Biochemist: The target is a TRASH domain-containing protein from Verrucomicrobiota: MKNTLLIIAIALLLGCNSTNLTNAKAYPLKTCIVSDNDLNSMGKPVVIMHEGQQIKFCCKPCIKKFKKDPAKYLVKLEE

The starting antibody Fv, numbered sequentially along each chain, is: VH: QVQLVQSGAEVKKPGASVKVSCKASGYTFTVYYMHWVRQAPGQGLEWMGYIDGDDGDTEYNQKFKDRVTMTRDTSTSTVYMELSSLRSEDTAVYYCARRSLREDGLAYWGQGTLVTVSS VL: DVVMTQSPLSLPVTLGQPASISCRSSQSLDDYDGDSILHWFQQRPGQSPRRLIYKVSNRDSGVPDRFSGSGSGTDFTLKISRVEAEDVGVYYCSQSLFYPITFGGGTKVEIK

A model of the two together, with the target as the first chain:
């Protein structure tokens, strides 16, 4: 039973647990993928999806830098 | 595996400059920040700033902003911290350090470089 | 800047007895995920600082289980359940949520 609509409806009825509602891999670092800063150092982290992987940034300018060469930064996930 | 190896001790006169090096190994140098922290004799730890190994962008503690310059050489995986207009109160052990990305916090430290400023 | 205040500054302890070190921050160290970005370092005489505990209560690899950390928000504690001779040194709390990264003034643990 892997109906996305059903999962969303259940989460709304149950007060929204912090479970993943997609099949995306969670972001494992406490720091921005680009800047090494703590994710909350500049307010709410920015989140994008990259090939099924959540990627988090401390700020918007880091997104452009990541998208120019994702493989460069993805090595940090293997630490 | 991560190793940070610093240059040797220095003795300087007031008004001079010092440049301390930190050679990194065991990780992809160009995608991490390197931090500098100093410790005066018998005193606590004081963060000086960081340099981005990728593009050389820096952030300095305001206390040192006018006197500190950090640079890096990607071909040798080495960062440098230069402190100018030295005073006797700049006598300290200077450390390079790197953050651990999964845990946060400065997990990897160089062995330290004693800089002595005396007339 | 986030001010980190440690107490006591000096802590003479009898071997085998417990030790407790307090750290307070001038503002909350809680991040958006609800973690407190507070760490503890040990500096033995003549050595570089060593991270003992990260994010309040997580021991680094190789750190004995007699070390434990607790707290949240602005009030944190490091405990050593049974002090050993090798525990002599200075202990620092530190926050790395905000720049500048700041440290407490240190607590010197020594055997009396």
């Amino acid at each position: 039973m892997k109906n996305t609509l059903l999962i969303i409806a259940i989460a709304l009825l149950l007060g929204c647990n912090s479970t993943n509602l997609t099949n995306a891999k969670a972001y494992p670092l406490k720091t921005c993928i680009v800047s090494d800063n703590d994710l909350n150092s500049m307010g709410k982290p920015v989140v994008i999806m990259h090939e099924g992987q959540q990627i988090k940034f401390c700020c918007k300018p880091c997104i452009k830098k990541f998208k120019k060469d994702p493989a460069k930064y993805l090595v940090k996930l293997e630490e | 595996q991560v190793q940070l190896v610093q240059s040797g001790a220095e003795v300087k006169k007031p008004g001079a400059s010092v440049k301390v090096s930190c050679k990194a190994s065991g990780y992809t140098f160009t995608v991490y920040y390197m931090h500098w922290v100093r410790q005066a004799p018998g005193q606590g730890l004081e963060w000086m700033g960081y340099i981005d190994g990728d593009d050389g962008d820096t952030e300095y503690n305001q206390k040192f902003k006018d006197r500190v310059t950090m640079t890096r050489d990607t071909s040798t995986s080495t960062v440098y911290m230069e402190l100018s207009s030295l005073r006797s109160e700049d006598t300290a052990v200077y450390y390079c350090a790197r953050r651990s990305l999964r845990e946060d916090g400065l997990a990897y430290w160089g062995q330290g470089t004693l800089v002595t400023v005396s007339s | 800047d986030v001010v980190m205040t440690q107490s006591p500054l000096s802590l003479p302890v009898t071997l085998g007895q417990p030790a407790s070190i307090s750290c307070r921050s001038s503002q909350s160290l809680d991040d958006y995920d609800g973690d407190s970005i507070l760490h503890w370092f040990q500096q033995r005489p003549g050595q570089s600082p060593r991270r003992l505990i990260y994010k309040v209560s997580n021991r680094d690899s190789g750190v004995p289980d007699r070390f434990s950390g607790s707290g949240s928000g602005t009030d944190f504690t490091l405990k050593i359940s049974r002090v050993e001779a090798e525990d002599v040194g200075v202990y620092y709390c530190s926050q790395s949520l905000f720049y500048p990264i700041t440290f407490g003034g240190g607590t010197k643990v020594e055997i009396k």

Structural biologist: All structures and mutation effects here are computed predictions rather than measurements.

Biochemist: VH Tyr108, in CDR-H3, makes no lasting target contact. Is it correct that Tyr108Asp is predicted to outperform the starting design?

Structural biologist: Incorrect; it underperforms badly, and the complex cannot be modelled reliably. Lost contacts don't explain that. Perhaps the ring supports the loop in a way aspartate cannot.

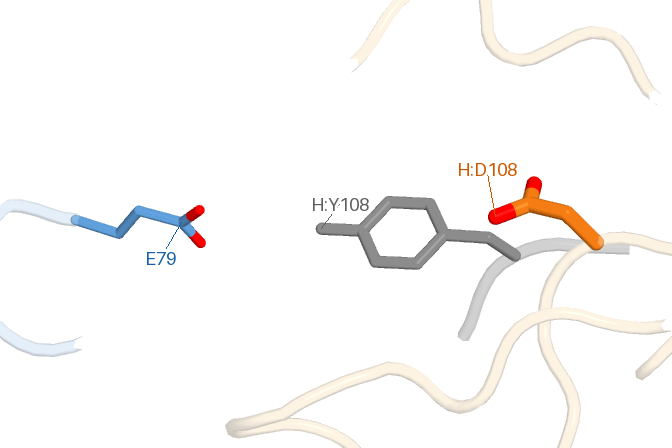
VH Tyr108Asp near target Glu79, with the old side chain gray, the new one orange and target residues blue. These views use one predicted model apiece and draw its polar contacts as dashes; the text goes by what most predictions agree on, which may be fewer bonds.

Biochemist: VH Val31, in CDR-H1, touches target Lys72 and Lys76. VH Arg102, in CDR-H3, touches target Pro28 and hydrogen-bonds to the backbone of Leu77 and Glu79. Val31Ile with Arg102Trp: gain, loss or wash?

Structural biologist: A large predicted loss, with no dependable binding mode. Tryptophan may fail to replace arginine's hydrogen bonds, but either mutation could be responsible.

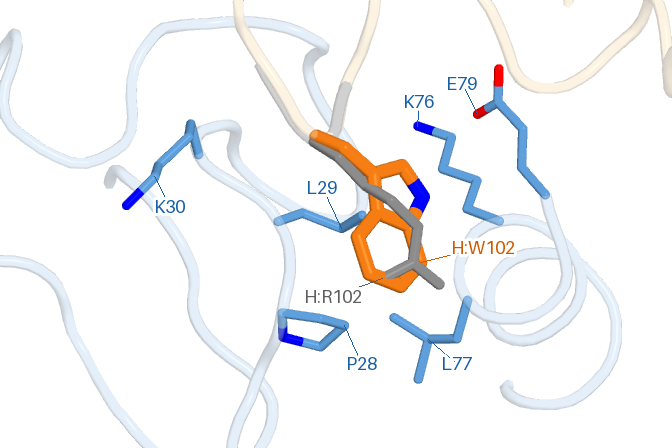
VH Arg102Trp with target Pro28, Leu29, Lys30, Lys76, Leu77 and Glu79.

Biochemist: VL Asp31, in CDR-L1, forms a salt bridge with target Lys30, hydrogen-bonds to Asn40 and lies near the like-charged Asp38. VL Tyr99, in CDR-L3, hydrogen-bonds to target Asn37. Predict the effect of Asp31Asn with Tyr99Gln on complex formation.

Structural biologist: It is predicted to be disfavoured, and the binder's placement becomes uncertain. Losing the salt bridge is a plausible cause, though the two mutations aren't separated.

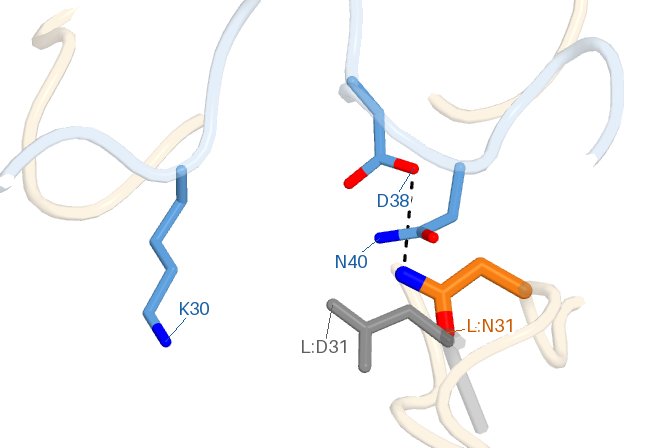
VL Asp31Asn with target Lys30, Asp38 and Asn40.

Biochemist: Back to VH Tyr108, with no steady hold on the target. Does Tyr108Phe reduce predicted affinity?

Structural biologist: No, it leaves it about as is, and phenylalanine forms no steady contact either. Alongside the aspartate result, that suggests the ring matters and the hydroxyl is dispensable. We keep the starting design.

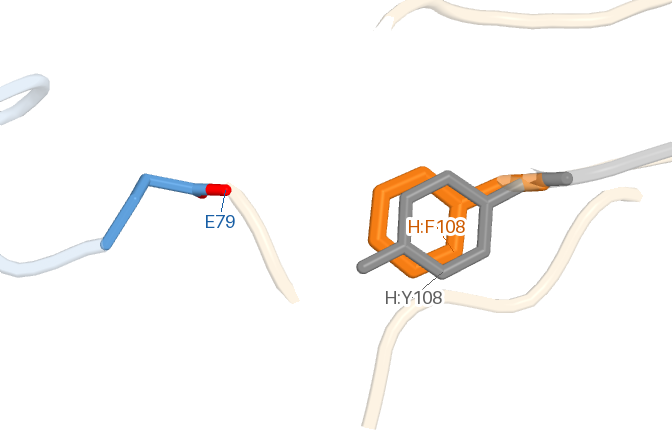
VH Tyr108Phe near target Glu79.

Biochemist: VH Tyr32, in CDR-H1, rests against target Lys76 and Glu79, hydrogen-bonding to the latter. Would you expect Tyr32Asp to loosen the binder's hold?

Structural biologist: Yes, the predicted hold loosens greatly, and no trustworthy arrangement emerges. Aspartate probably sacrifices the ring's packing, and might also repel Glu79.

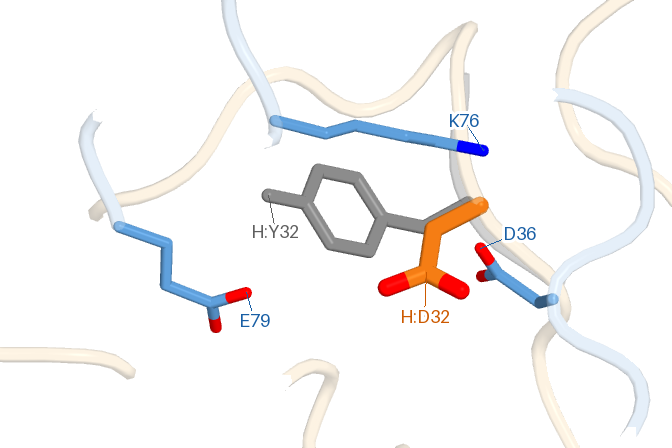
VH Tyr32Asp laid onto the earlier design's pose, with target Asp36, Lys76 and Glu79.

Biochemist: Take VL Asp31 alone, paired with target Lys30 and close to Asp38 and Asn40. Is Asp31Arg predicted to outperform the starting design?

Structural biologist: No, it falls far short, with no reliable model of the complex. Arginine could complement Asp38, but would face Lys30 with a like charge. The Lys30 pairing seems to matter more.

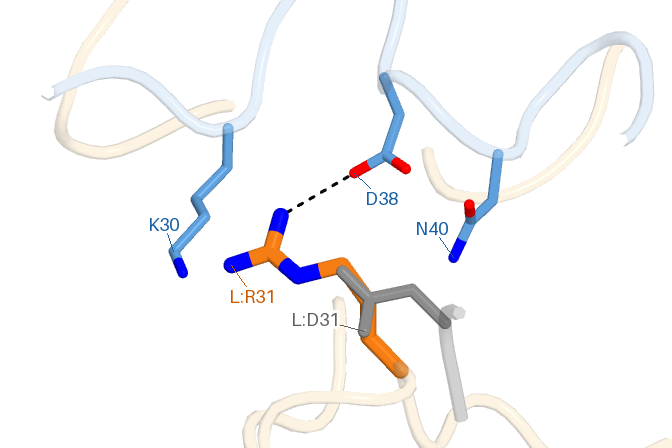
VL Asp31Arg with target Lys30, Asp38 and Asn40.

Biochemist: VL Leu97, in CDR-L3, touches target Asp38. Quick check on Leu97Tyr: gain, loss or wash?

Structural biologist: A predicted gain. Tyrosine keeps that contact, reaches target Asn40 and Ser41, and hydrogen-bonds to the Asn40 backbone. A longer side chain with a polar tip probably suits this polar loop. Elsewhere, target Glu79 trades its contact with VH Tyr32 for a hydrogen bond to the VH Leu101 backbone. This becomes the working design.

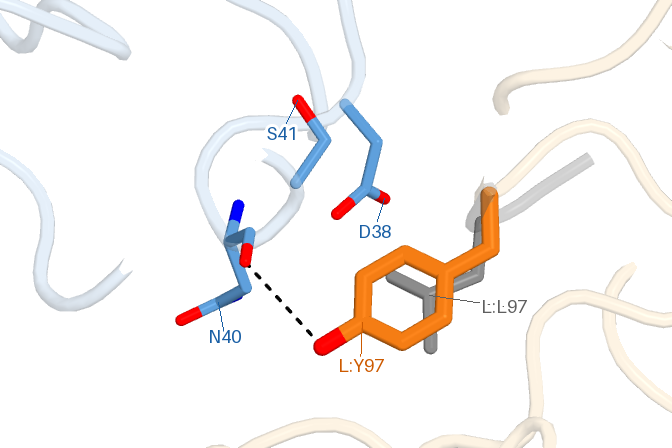
VL Leu97Tyr with target Asp38, Asn40 and Ser41.

Biochemist: VL Tyr99 now lies against target Asn37 as well as hydrogen-bonding to it. What does Tyr99Asn do to complex formation?

Structural biologist: It is predicted to favour it. The smaller asparagine keeps the hydrogen bond, and VH Tyr32 regains its bond to target Glu79. However, hydrogen bonds to target Tyr73 and Asn40 disappear, so the contacts don't readily explain the gain. Asn99 joins Tyr97 in the working design.

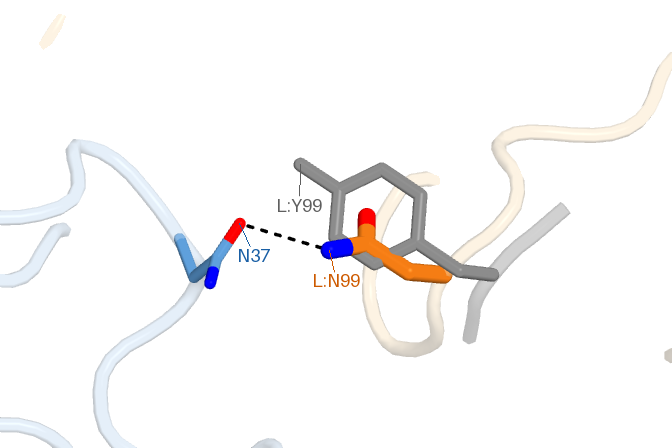
VL Tyr99Asn with target Asn37.

Biochemist: In CDR-H3, VH Leu101 nestles among target Leu29, Asp36, Lys76 and Glu79, while its backbone bonds to Lys30 and Thr31. VH Asp104 touches target Lys30 and Thr31, near the like-charged Asp38. Does Leu101Gln with Asp104Ser reduce predicted affinity?

Structural biologist: Yes, sharply. Serine gains a hydrogen bond to Asp38, but glutamine keeps only the Leu29 contact and the Lys30 backbone bond. Salt bridges from VH Arg98 to target Glu79 and VL Asp31 to target Lys30 also vanish. Poorer packing may contribute, though this pair can't establish that.

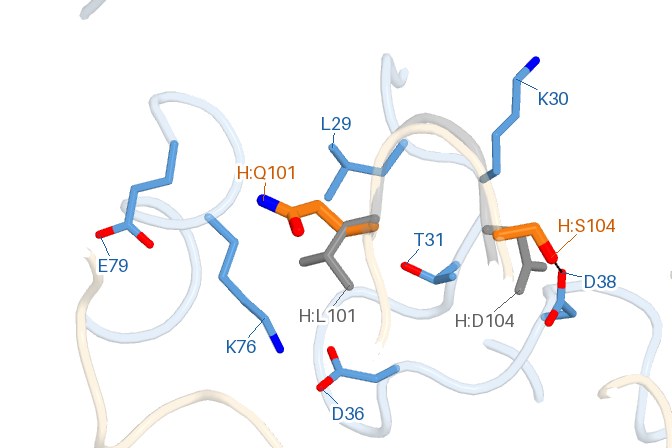
VH Leu101Gln and Asp104Ser with target Leu29, Lys30, Thr31, Asp36, Asp38, Lys76 and Glu79.

Biochemist: VH Leu101 has those same neighbours, and VL Tyr97 touches target Asp38 and Asn40. Would you expect VH Leu101Gln with VL Tyr97Glu to loosen the hold?

Structural biologist: Yes, considerably, in the prediction. Glutamine keeps most of leucine's neighbours, but glutamate gives up tyrosine's packing and puts a negative charge beside Asp38. Both that repulsion and the polar amide at VH 101 could be costly.

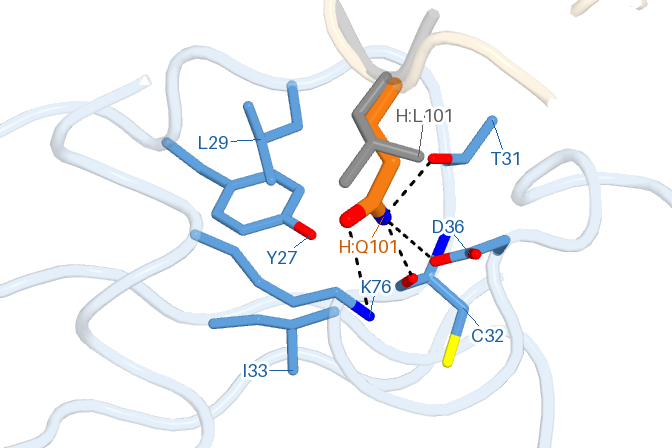
VH Leu101Gln with nearby target residues, including Leu29, Thr31, Asp36 and Lys76.

Biochemist: VH Arg98, in CDR-H3, forms a salt bridge with target Glu79, and VH Leu101 sits between target Leu29 and Lys76. Is it correct that Arg98Lys with Leu101Met is predicted to beat the working design?

Structural biologist: Incorrect; it is about on par, and we don't carry it forward. Lysine makes no lasting contact, while methionine touches target Leu29, Thr31 and Asp36 and keeps the backbone bonds. Another hydrophobic residue seems acceptable, and the salt bridge may be expendable, unless the effects cancel.

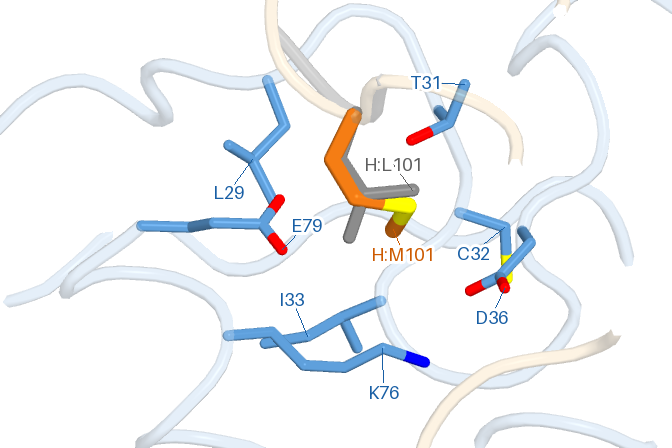
VH Leu101Met with nearby target residues, including Leu29, Thr31, Asp36, Lys76 and Glu79.

Biochemist: Now VH Leu101Gln alone, replacing the leucine among target Leu29, Asp36, Lys76 and Glu79. Gain, loss or wash?

Structural biologist: A large predicted loss. Glutamine touches Leu29 and hydrogen-bonds to Thr31, but leaves Asp36, Lys76 and Glu79. New bonds from VH His35 and Arg99 to target Asp36 don't rescue it. This mutation alone could account for both earlier glutamine results, probably because the site prefers a nonpolar side chain.

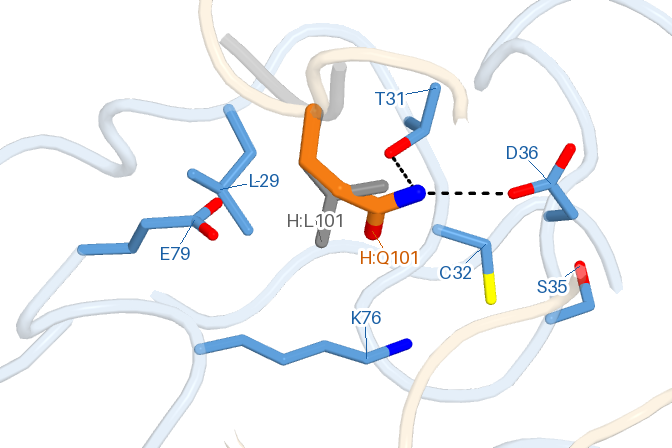
VH Leu101Gln with nearby target residues, including Leu29, Thr31, Asp36, Lys76 and Glu79.

Biochemist: VH Arg102 currently touches target Pro28 and hydrogen-bonds to the Glu79 backbone. Predict how Arg102Lys affects complex formation.

Structural biologist: It is predicted to be strongly disfavoured. Lysine keeps both contacts and adds target Leu29, so its own contacts don't explain the drop. Neighbouring VH Leu101 loses touch with target Asp36 and Glu79, hinting that arginine's broad guanidinium group helps seat the loop. Charge alone seems insufficient.

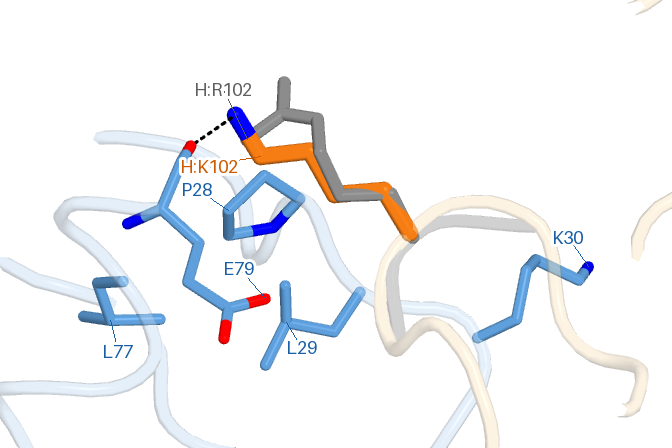
VH Arg102Lys with target Pro28, Leu29, Lys30, Leu77 and Glu79.

Biochemist: VH Tyr32 contacts target Lys76 and Glu79, and VH Asp104 lies against target Lys30 and Thr31, near Asp38. Does Tyr32Arg with Asp104Ser reduce predicted affinity?

Structural biologist: Yes, greatly, and the complex has no dependable geometry. Designs with either charge at VH 32 fare badly, suggesting the ring matters, although the serine could share the blame here.

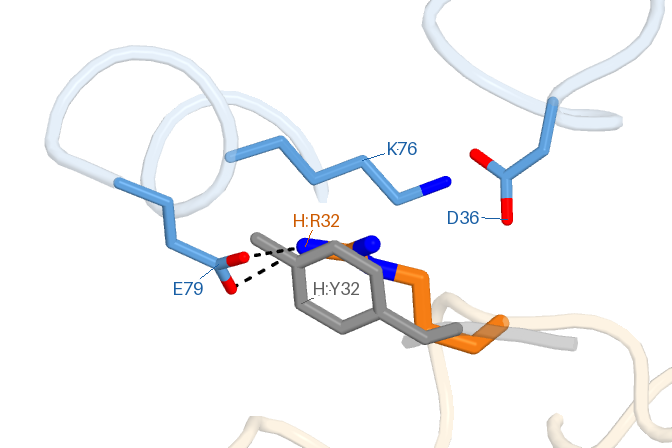
VH Tyr32Arg with target Asp36, Lys76 and Glu79.

Biochemist: VH Val31 touches target Lys72 and Lys76, with a backbone hydrogen bond to the latter. VL Tyr97 touches target Asp38 and Asn40. Would you expect VH Val31Pro with VL Tyr97Lys to loosen the hold?

Structural biologist: No, it is predicted to tighten it. Proline keeps valine's contacts and adds target Tyr73. Lysine touches Asn40, which gains a hydrogen bond from the VL Tyr32 backbone. Proline may stiffen its loop, and lysine may suit the nearby Asp38, though no salt bridge appears. Neither earns the credit alone, and both enter the working design.

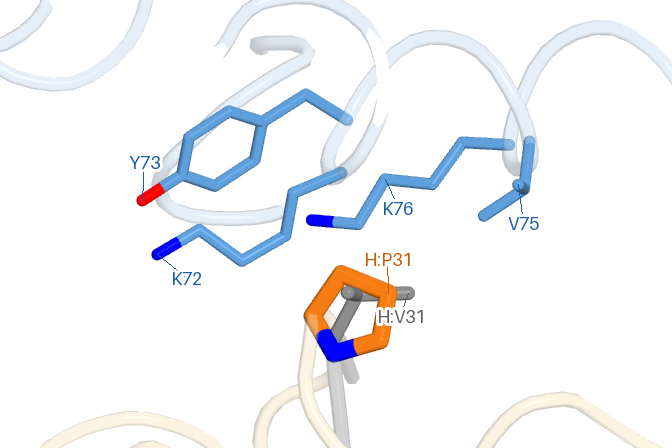
VH Val31Pro with target Lys72, Tyr73, Val75 and Lys76.

Biochemist: VH Pro31 now rests against target Lys72, Tyr73 and Lys76. Is Pro31Ile predicted to outperform the working design?

Structural biologist: No, it underperforms. Isoleucine keeps Lys76 but trades Lys72 and Tyr73 for Val75, while VH Tyr32 loses its contact with Lys76. The compact proline ring probably fits this helical surface better, so it stays.

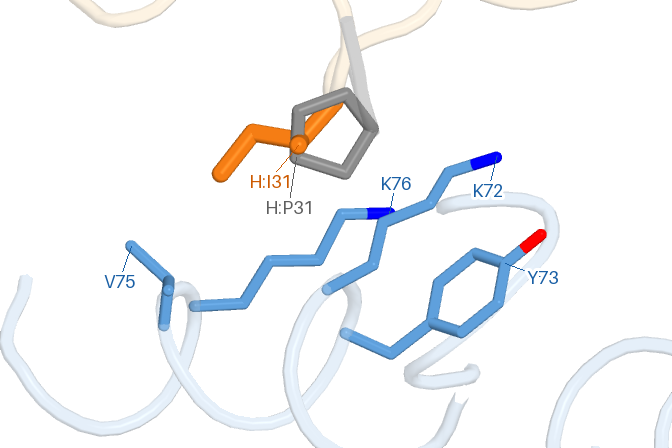
VH Pro31Ile with target Lys72, Tyr73, Val75 and Lys76.

Biochemist: Which design comes out best overall?

Structural biologist: The one carrying VH Val31Pro, VL Leu97Lys and VL Tyr99Asn. It is predicted to bind far better than the start, with a confidently modelled interface.

Its sequence is: VH: QVQLVQSGAEVKKPGASVKVSCKASGYTFTPYYMHWVRQAPGQGLEWMGYIDGDDGDTEYNQKFKDRVTMTRDTSTSTVYMELSSLRSEDTAVYYCARRSLREDGLAYWGQGTLVTVSS VL: DVVMTQSPLSLPVTLGQPASISCRSSQSLDDYDGDSILHWFQQRPGQSPRRLIYKVSNRDSGVPDRFSGSGSGTDFTLKISRVEAEDVGVYYCSQSKFNPITFGGGTKVEIK

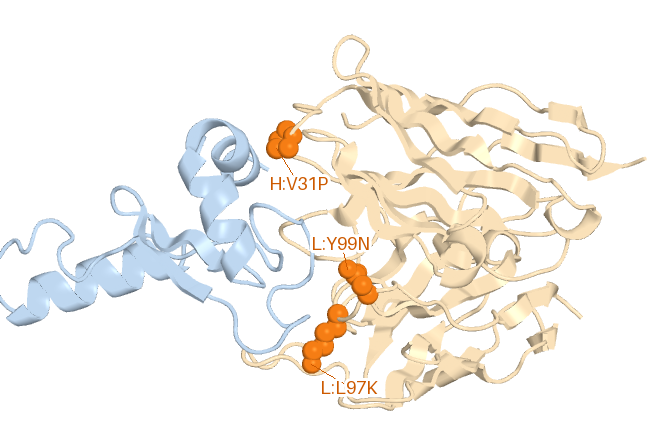
The final complex, with the target pale blue, the binder pale orange and side chains that differ from the start as orange spheres.

Biochemist: What does this target want from a binder?

Structural biologist: The predictions favour a hydrophobic residue at VH 101 against target Leu29, with backbone bonds to Lys30 and Thr31, followed by arginine at VH 102. They favour proline at VH 31 and tyrosine at VH 32 around target Lys76, and an aromatic ring at VH 108, probably for support.

Acidic residues meet the target's lysines: VL Asp31, Asp33 and Asp35 pair with Lys30, VH Asp52 and Asp55 with Lys65, and VH Asp54 with Lys72, though only VL Asp31 is probed here. Along target Asn37 to Asn40, the predictions favour asparagine at VL 99 and a long, polar-tipped residue such as tyrosine or lysine at VL 97.

They argue against glutamine at VH 101, lysine at VH 102, isoleucine at VH 31, aspartate at VH 32 or 108, and arginine at VL 31. Arginine at VH 32 and glutamate at VL 97 also look risky, though each appears only alongside another mutation.